Editing a minibinder against a copper-binding protein

Target, a copper-binding protein or one domain of it: MKSLIKLTLATALAIGTVSGAFAQEFTKATVKKVDAKAKKVTLIHEELKSLEMPAMTMVFRVQDDAILEKLKEGANVEFVAERVNGKLTVTQVK

Starting binder, 82 residues: EEEEEEEEEEDEEFEEFFKILKREFYPLLNDEKKRRILERFLRKNRSYIYYMFRLYKRGDPEELKIFIENFEEVLFRELEEQ

In silico complex, binder last:
Amino acid sequence: MKSLIKLTLATALAIGTVSGAFAQEFTKATVKKVDAKAKKVTLIHEELKSLEMPAMTMVFRVQDDAILEKLKEGANVEFVAERVNGKLTVTQVK
Amino acid sequence: EEEEEEEEEEDEEFEEFFKILKREFYPLLNDEKKRRILERFLRKNRSYIYYMFRLYKRGDPEELKIFIENFEEVLFRELEEQ
């Protein structure tokens, strides 16, 4: 299993751009931490039922500064994320 | 009875997957405080790890890579907070 995890990382190198939406609906989350320098945010998001994904804490890239300004630590937000260049990215916040 | 044997085998596979993740992260941590944080983090995030295990069994390496990398980043940010 150790080699399978490393193999998975290696084989995922440069395989196609999957620009499909990670989740196309707004998901409720709490903003745990904002890293403005790196343009990243840690969100504790609720269950994504359409993907059968449990509530999880994940780090997202933030697409632009306008979105970043809407993300305040401790706030409850609703967000949309997409895979952008293979990275989970917040593309909308309300 | 046969269903019980299959459930025990899957539980063993998941526990082995869990141990491998721990073993992969262990060398990155060079003190016992960080090791305790790792162990707590792994226990608190068993559903996330199980989701990754499902991706591994399904043979979805692209998706698995995304979630492994994200899991690592969350862990390292938690370590920085300590």
């Amino acid at each position: 299993m150790k080699s399978l995890i490393k193999l998975t990382l290696a084989t995922a190198l440069a395989i196609g751009t999957v620009s499909g939406a990670f989740a196309q609906e707004f998901t409720k989350a709490t903003v745990k931490k904002v890293d403005a320098k790196a343009k990243k945010v840690t969100l504790i998001h609720e269950e994504l039922k359409s993907l059968e994904m449990p509530a999880m804490t994940m780090v997202f890239r933030v697409q632009d500064d306008a979105i970043l300004e809407k993300l305040k630590e401790g706030a409850n937000v609703e967000f949309v994320a997409e895979r952008v260049n293979g990275k989970l990215t917040v593309t909308q916040v309300k | 009875e046969e269903e019980e044997e299959e459930e025990e085998e899957e539980d063993e596979e998941f526990e082995e997957f869990f141990k491998i993740l721990k073993r992969e992260f262990y060398p990155l941590l060079n003190d016992e405080k960080k090791r305790r944080i790792l162990e707590r983090f792994l226990r608190k995030n068993r559903s996330y790890i199980y989701y990754m295990f499902r991706l591994y069994k399904r043979g979805d390496p692209e998706e698995l890579k995304i979630f492994i990398e994200n899991f690592e980043e969350v862990l390292f940010r938690e370590l920085e907070e300590q």

The site comprises strand residues K32, K33, K40, T42, M56 to V59, R83 and L88 of the target, together with its loop from E52 to A55. Binder helix 2 initially lies along the loop and target M56, while helix 3 meets the methionines, V59 and the charged residues around them. Every structure and binding effect described here is predicted by computation, not measured. Each trial edits the template, meaning the best binder so far, and is compared with it.

Trial 1. The edit is R77Q. In helix 3, R77 forms a salt bridge with target D35 but also lies near the like charge of target K40. Predicted binding after R77Q is better than that of the template. Q77 packs against target K33 and T42 and hydrogen-bonds to T42. The binder shifts, giving up contacts from S47, R54 and I66 to target P54, E52 and L88, respectively. A neutral amide probably suits this lysine-rich patch because it can hydrogen-bond without being repelled. R77Q is carried forward.

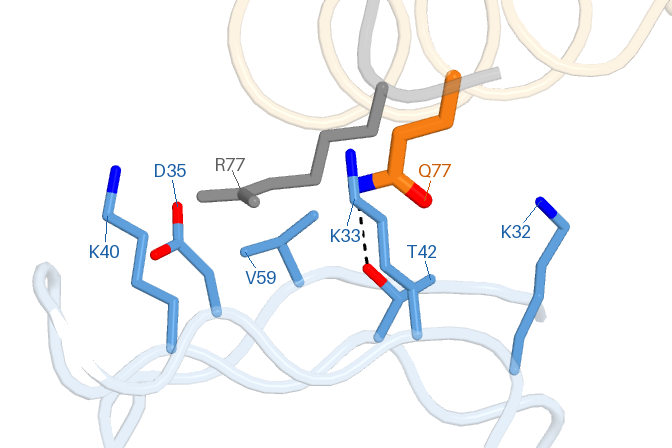
R77Q beside target K33, D35, K40 and T42, with the old side chain in gray, the new one in orange and target residues in blue. Only one of the repeated predictions is pictured each time, with dashes for its possible hydrogen bonds; the discussion ignores those that don't recur across predictions.

Trial 2. The edits are I20M+Y48L+E73W. I20 in helix 1 has no stable target contact, Y48 in helix 2 rests on target M56 and M58, and E73 in helix 3 pairs with target K40 while touching V59. The computed effect on binding is strongly negative. No reliable pose emerges, so new contacts cannot be assigned. Losing an aromatic face against the methionines or an acid beside the lysine could each be costly, but the trial does not separate them. The template is unchanged.

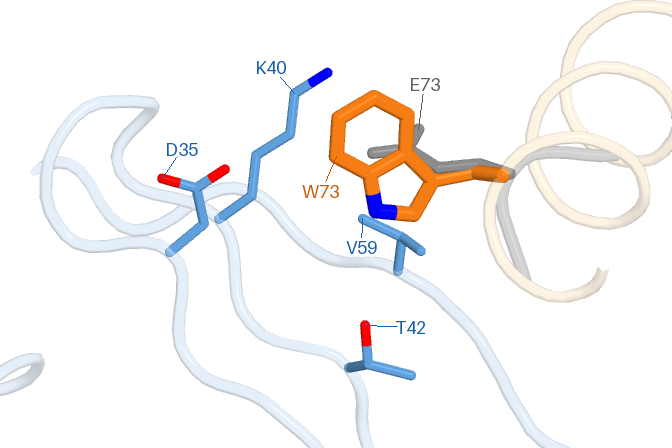
E73W with target D35, K40, T42 and V59.

Trial 3. The edits are I20T+F25Y+F67N. The first two positions, in helix 1, make no lasting contact, whereas F67 in helix 3 sits against target M53, M56 and M58. Introducing the set gives a predicted decline in binding. T20 and Y25 stay off the target, N67 only grazes target M53 and M58, and the pose moves. A small polar amide is a poor partner for greasy methionine side chains, making F67N the likeliest cause, although it is not isolated. The edits are dropped.

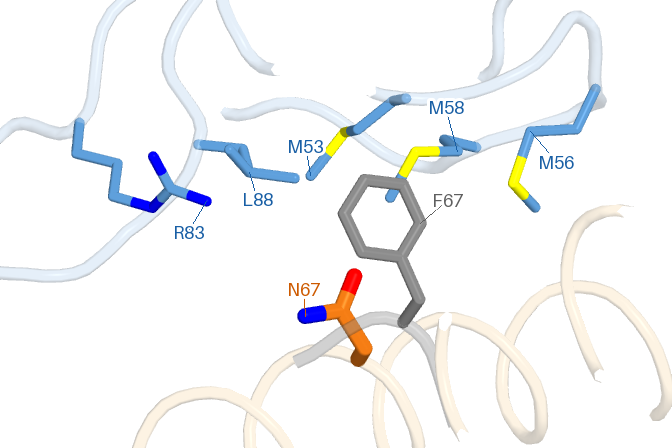
F67N with target M53, M56, M58, R83 and L88.

Trial 4. The edits are E24S+Y56K+Q77L. Binder E24 in helix 1 and Y56 in helix 2 lack steady contacts, while Q77 touches target K33 and hydrogen-bonds to T42. The predicted outcome is a loss of affinity. L77 still packs against both target residues, but its hydrocarbon side chain cannot make the hydrogen bond. That may explain the loss, though S24 and K56, still without target contacts, could act through the binder's fold. The template stands.

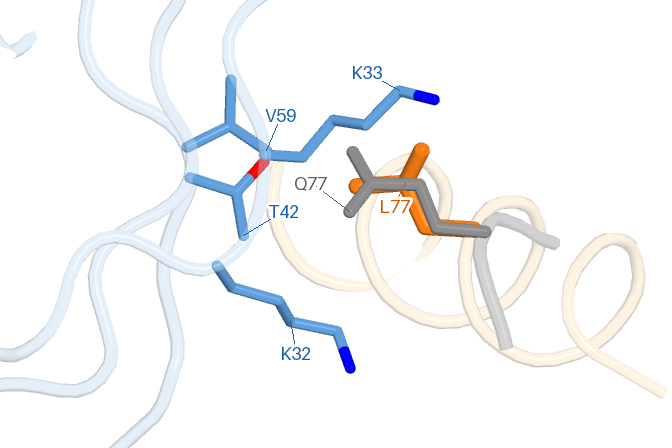
Q77L with target K32, K33, T42 and V59.

Trial 5. The edit is K65S, at a helix 3 position with no persistent target contact. Per the model, it probably leaves recognition of the target intact. S65 brushes target T8, and a shift in pose restores the contact of binder S47 with target P54 and the salt bridge of binder R54 with target E52. These bring no clear benefit, suggesting that they are of secondary importance. K65S is not retained.

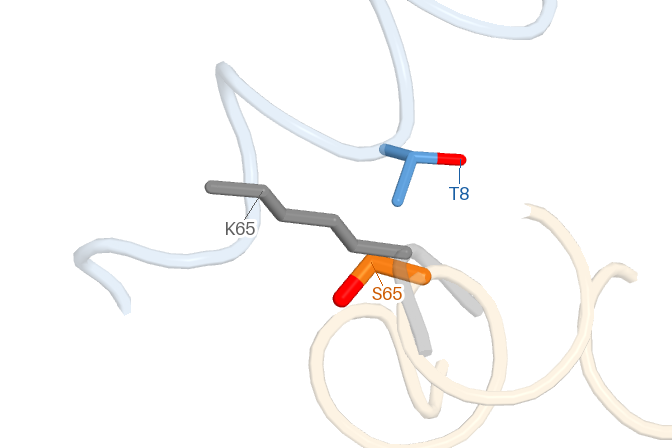
K65S with target T8.

Trial 6. The edits are E1S+N45H. Neither E1 at the binder's N-terminus nor N45 in helix 2 engages the target consistently. Binding after this pair is predicted to be better than that of the template. S1 remains free, H45 packs against target T57, and binder F67 gains a contact with target L88. The imidazole ring plausibly offers the strand more surface than asparagine does, although a contribution from E1S cannot be excluded. Both edits enter the template.

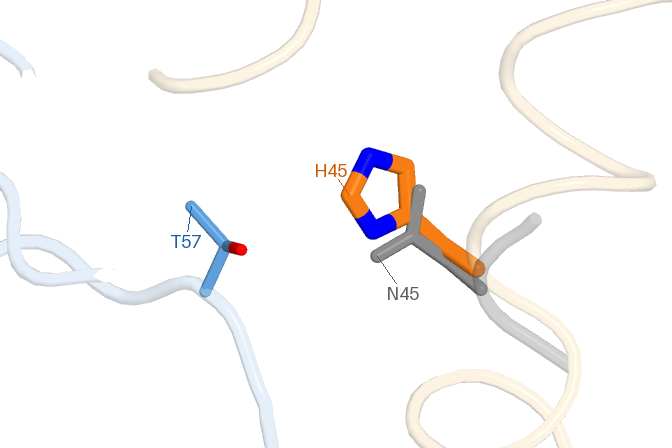
N45H with target T57.

Trial 7. The edits are E63K+E80Q, both in helix 3. E63 forms a salt bridge with target R83, and E80 forms one with target K33. The modelled effect on binding is strongly negative. K63 only skims target L51, and Q80 has no steady partner. In the altered pose, binder Y51 and R58 pick up target E52, but F67, V74 and Q77 lose target L88, M58 and T42, respectively. Reversing one charge and neutralizing the other probably loosens helix 3 from the basic residues flanking it, and the new loop contacts do not appear to compensate. Neither edit is kept.

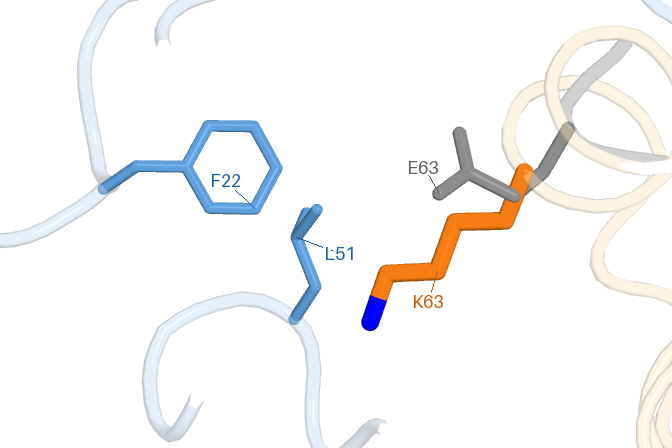
E63K with target F22 and L51, the old binder laid onto the new pose.

Trial 8. The edits are E63P+N70A. E63 pairs with target R83, while N70, also in helix 3, lies against target V59 and hydrogen-bonds to its backbone. Introducing them gives a steep decline in predicted binding, with no dependable placement of the binder. Proline removes the charge and can disturb a helix, and alanine has no side-chain group that can hydrogen-bond to a strand. Either change could be responsible. The template stays as it is.

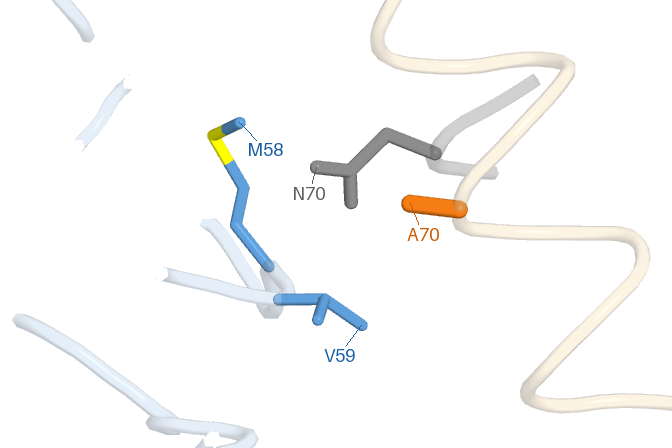
N70A with target M58 and V59, the variant laid onto the earlier design's pose.

Trial 9. The edits are R54F+E73D. R54 in helix 2 lightly touches target P54, and E73 contacts target K40 and V59. The prediction is a loss of affinity. F54 packs against target E52, and D73 keeps both the salt bridge and the V59 contact. As the pose shifts, binder Y48 and Y51 hydrogen-bond to the backbone of target T57 and L51, respectively, but binder N70 stops packing against V59. The shorter acid may pull helix 3 out of position, or the new ring may displace helix 2; the contacts do not settle which. The pair is discarded.

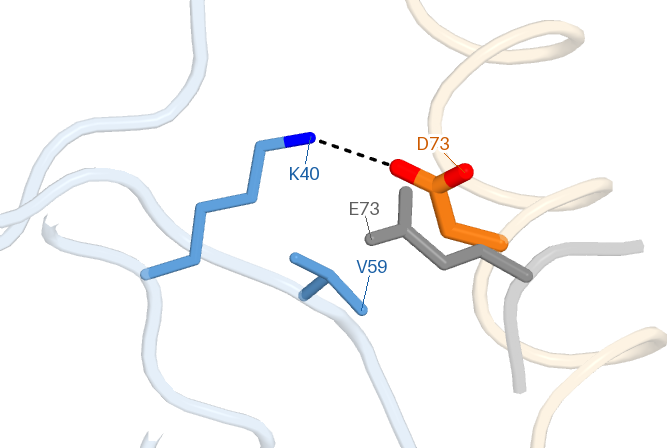
E73D with target K40 and V59.

Trial 10. The edit is E10I in helix 1, where the glutamate has no stable target contact. According to the model, recognition of the target is probably unaffected. I10 finds no partner either, so the added hydrophobic surface apparently has nothing on the target to cover. The template keeps E10.

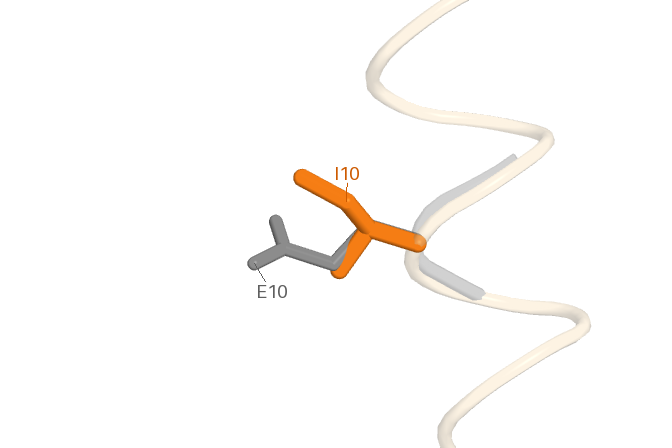
E10I, with the old binder laid onto the new pose and no target residue close enough to draw.

Trial 11. The edits are Y48M+R58K+F67M. Y48 lies across target M56, T57 and M58, R58 in helix 2 has no steady contact, and F67 meets target M53, M58 and L88. Predicted binding after these edits is on par with that of the template. M48 retains target M56, M67 retains target M53 and M58, and K58 stays free. The pose shifts, and binder V74 loses target M58. Long, flexible, nonpolar side chains seem able to stand in for the rings here, at least in this combination. The set is not adopted.

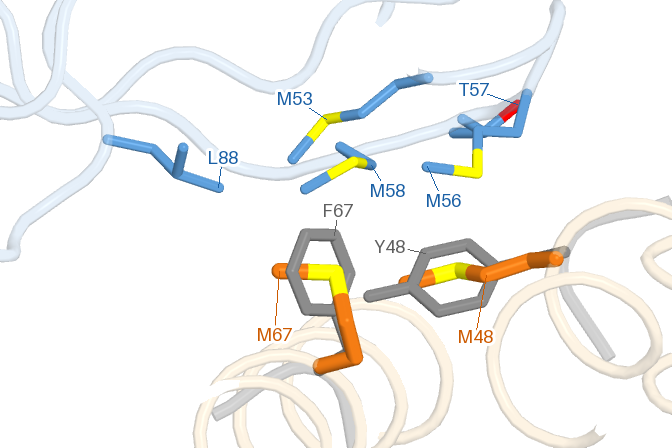
F67M and Y48M with target M53, M56, T57, M58 and L88, the old binder laid onto the new pose.

Trial 12. The edit is F67V, replacing the ring that contacts target M53, M58 and L88. Its computed effect on binding is negative. V67 has no lasting contact, the binder moves, and its V74 loses target M58. Valine is hydrophobic but probably too short to reach the patch. Together with the asparagine and methionine variants, this suggests that position 67 needs reach as well as nonpolar character. F67 stays.

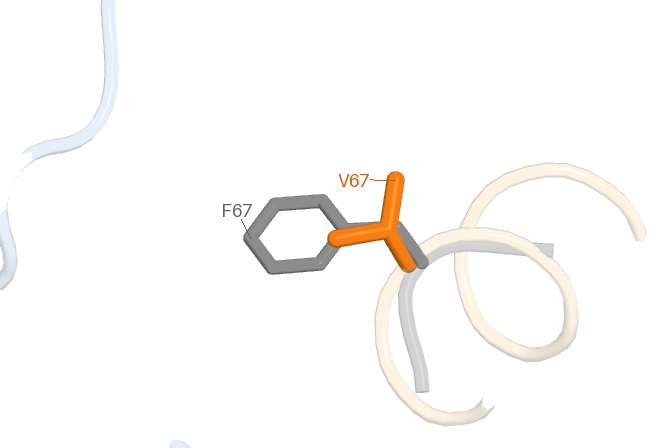
F67V, with the old binder laid onto the new pose and no target residue near enough to show.

Trial 13. The edits are F67V+E78W. F67 again starts against the methionines and L88 of the target, and E78 in helix 3 packs against target K32. Introducing both gives a large predicted decline in binding. In the shifted pose, V67 is again out of contact and W78 scarcely reaches target K32. The decline exceeds that of F67V alone, so E78W appears to add a cost in this background, perhaps by replacing an acid near a lysine with a bulky, uncharged ring. Both are rejected.

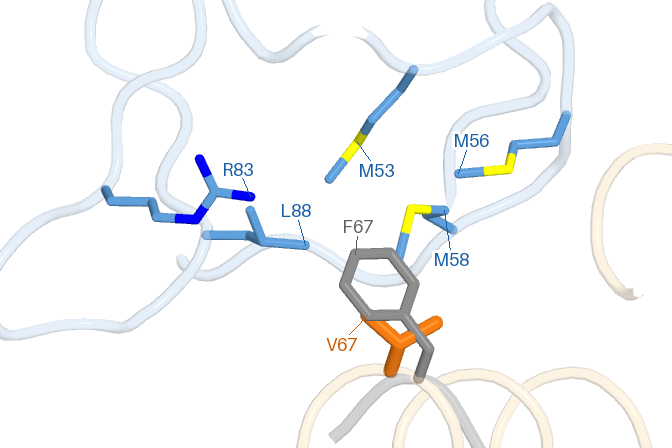
F67V with target M53, M56, M58, R83 and L88.

Trial 14. The edits are E4N+K34D. Neither binder E4 in helix 1 nor K34 in helix 2 has a steady target contact. The predicted outcome is a gain of affinity. N4 and D34 also stay clear of the target, so contacts do not explain the result. An effect on the binder's fold or charge distribution is possible. Both edits are carried forward.

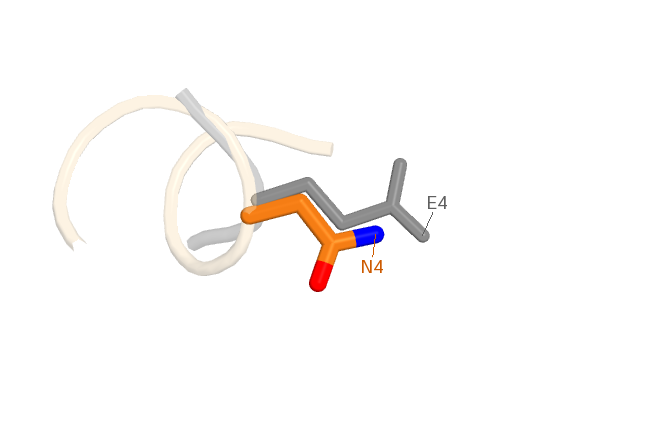
E4N, with the old binder laid onto the new pose and no target residue within drawing range.

Trial 15. The edits are I68R+N70W in helix 3. I68 makes no consistent target contact, while N70 packs against target M58 and V59 and hydrogen-bonds to the V59 backbone. Per the model, the pair probably impairs recognition severely, and no credible pose is found. Tryptophan may be too large to sit against the strand, and arginine may upset the binder's own packing. Both replacements of N70 accompany large predicted losses, which points to the asparagine without isolating it. The template is retained.

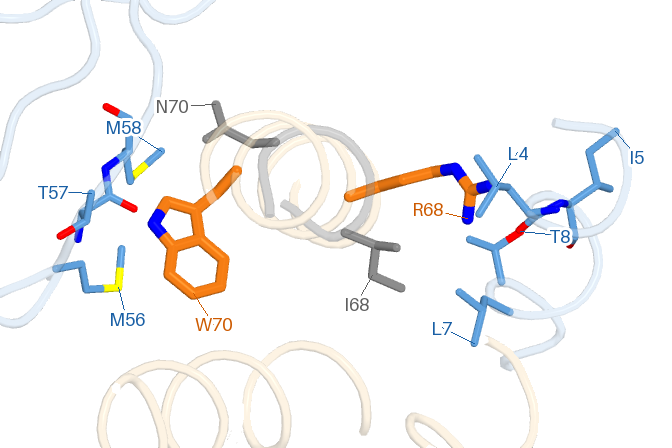
N70W and I68R with target L4, I5, L7, T8 and M56 to M58, the variant laid onto the earlier design's pose.

Trial 16. The edits are K65T+E72Y, at helix 3 positions without stable target contacts. Binding after them is computed to be worse than that of the template. Neither new side chain engages the target, leaving no explanation in the contacts. Since serine was tolerated at 65, the cause may be E72Y or the weak helix preference of branched threonine. The pair is set aside.

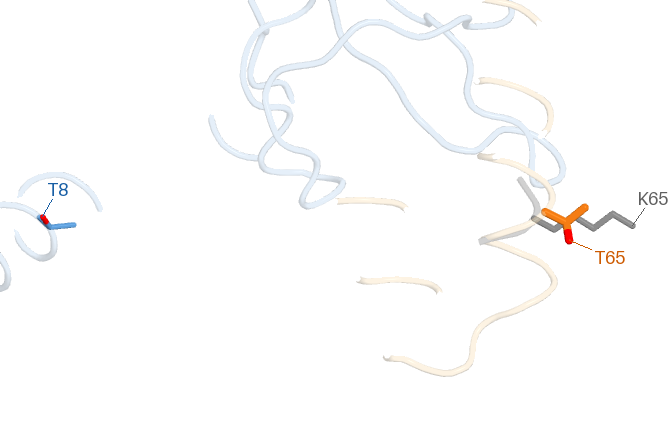
K65T with target T8.

Trial 17. The edits are S47T+R58K+L75F. S47 in helix 2 hydrogen-bonds to the backbone of target A55, while binder R58 and L75, the latter in helix 3, have no steady contacts. The predicted effect on binding is positive. T47 trades the hydrogen bond for packing against target P54, and K58 and F75 remain off the target. Threonine's extra methyl group may suit the proline ring, and F75 may alter packing within the binder, but no edit can be credited alone. All three are kept.

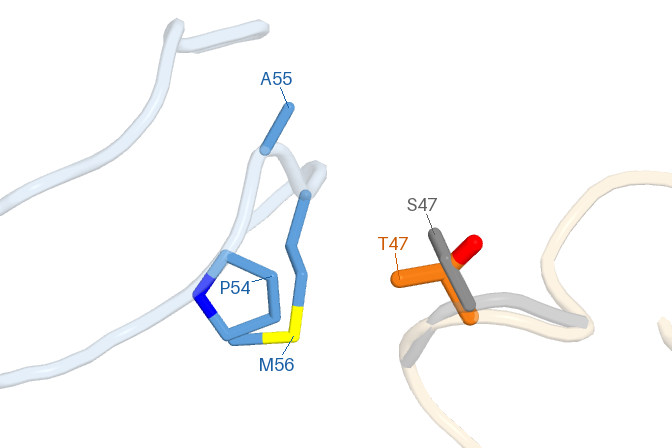
S47T with target P54, A55 and M56.

The best design carries E1S+E4N+K34D+N45H+S47T+R58K+L75F+R77Q. Its predicted binding is far better than that of the starting binder, and its interface is modelled with confidence.

Final binder: SEENEEEEEEDEEFEEFFKILKREFYPLLNDEKDRRILERFLRKHRTYIYYMFRLYKKGDPEELKIFIENFEEVFFQELEEQ

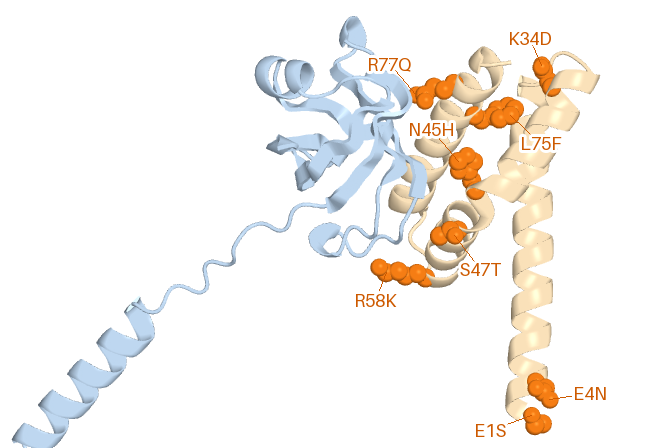
The final complex, with the target in pale blue, the binder in pale orange and side chains that differ from the start as orange spheres.

The predictions favor a binder that covers the target's methionines with large nonpolar side chains. Binder F67 meets target M53, M58 and L88, Y48 meets M56 and M58, and Y51 meets M53, P54 and M56, with T47 also against P54. Methionine appears tolerable at 48 and 67, whereas short or polar residues at 67 are disfavored.

Around this patch, the predictions favor neutral amides at N70, which hydrogen-bonds to the target V59 backbone, and Q77, which hydrogen-bonds to target T42. They also favor acids facing the target's basic residues: binder E63 with R83, E73 with K40, E80 with K33, and E78 and E81 with K32. Much of this evidence comes from combined edits, and Y51 and E81 are never varied. On that basis, the changes to avoid are positive charge at 63 or 77, tryptophan at 70, 73 or 78, and trading helix 3 contacts for extra ones at target E52.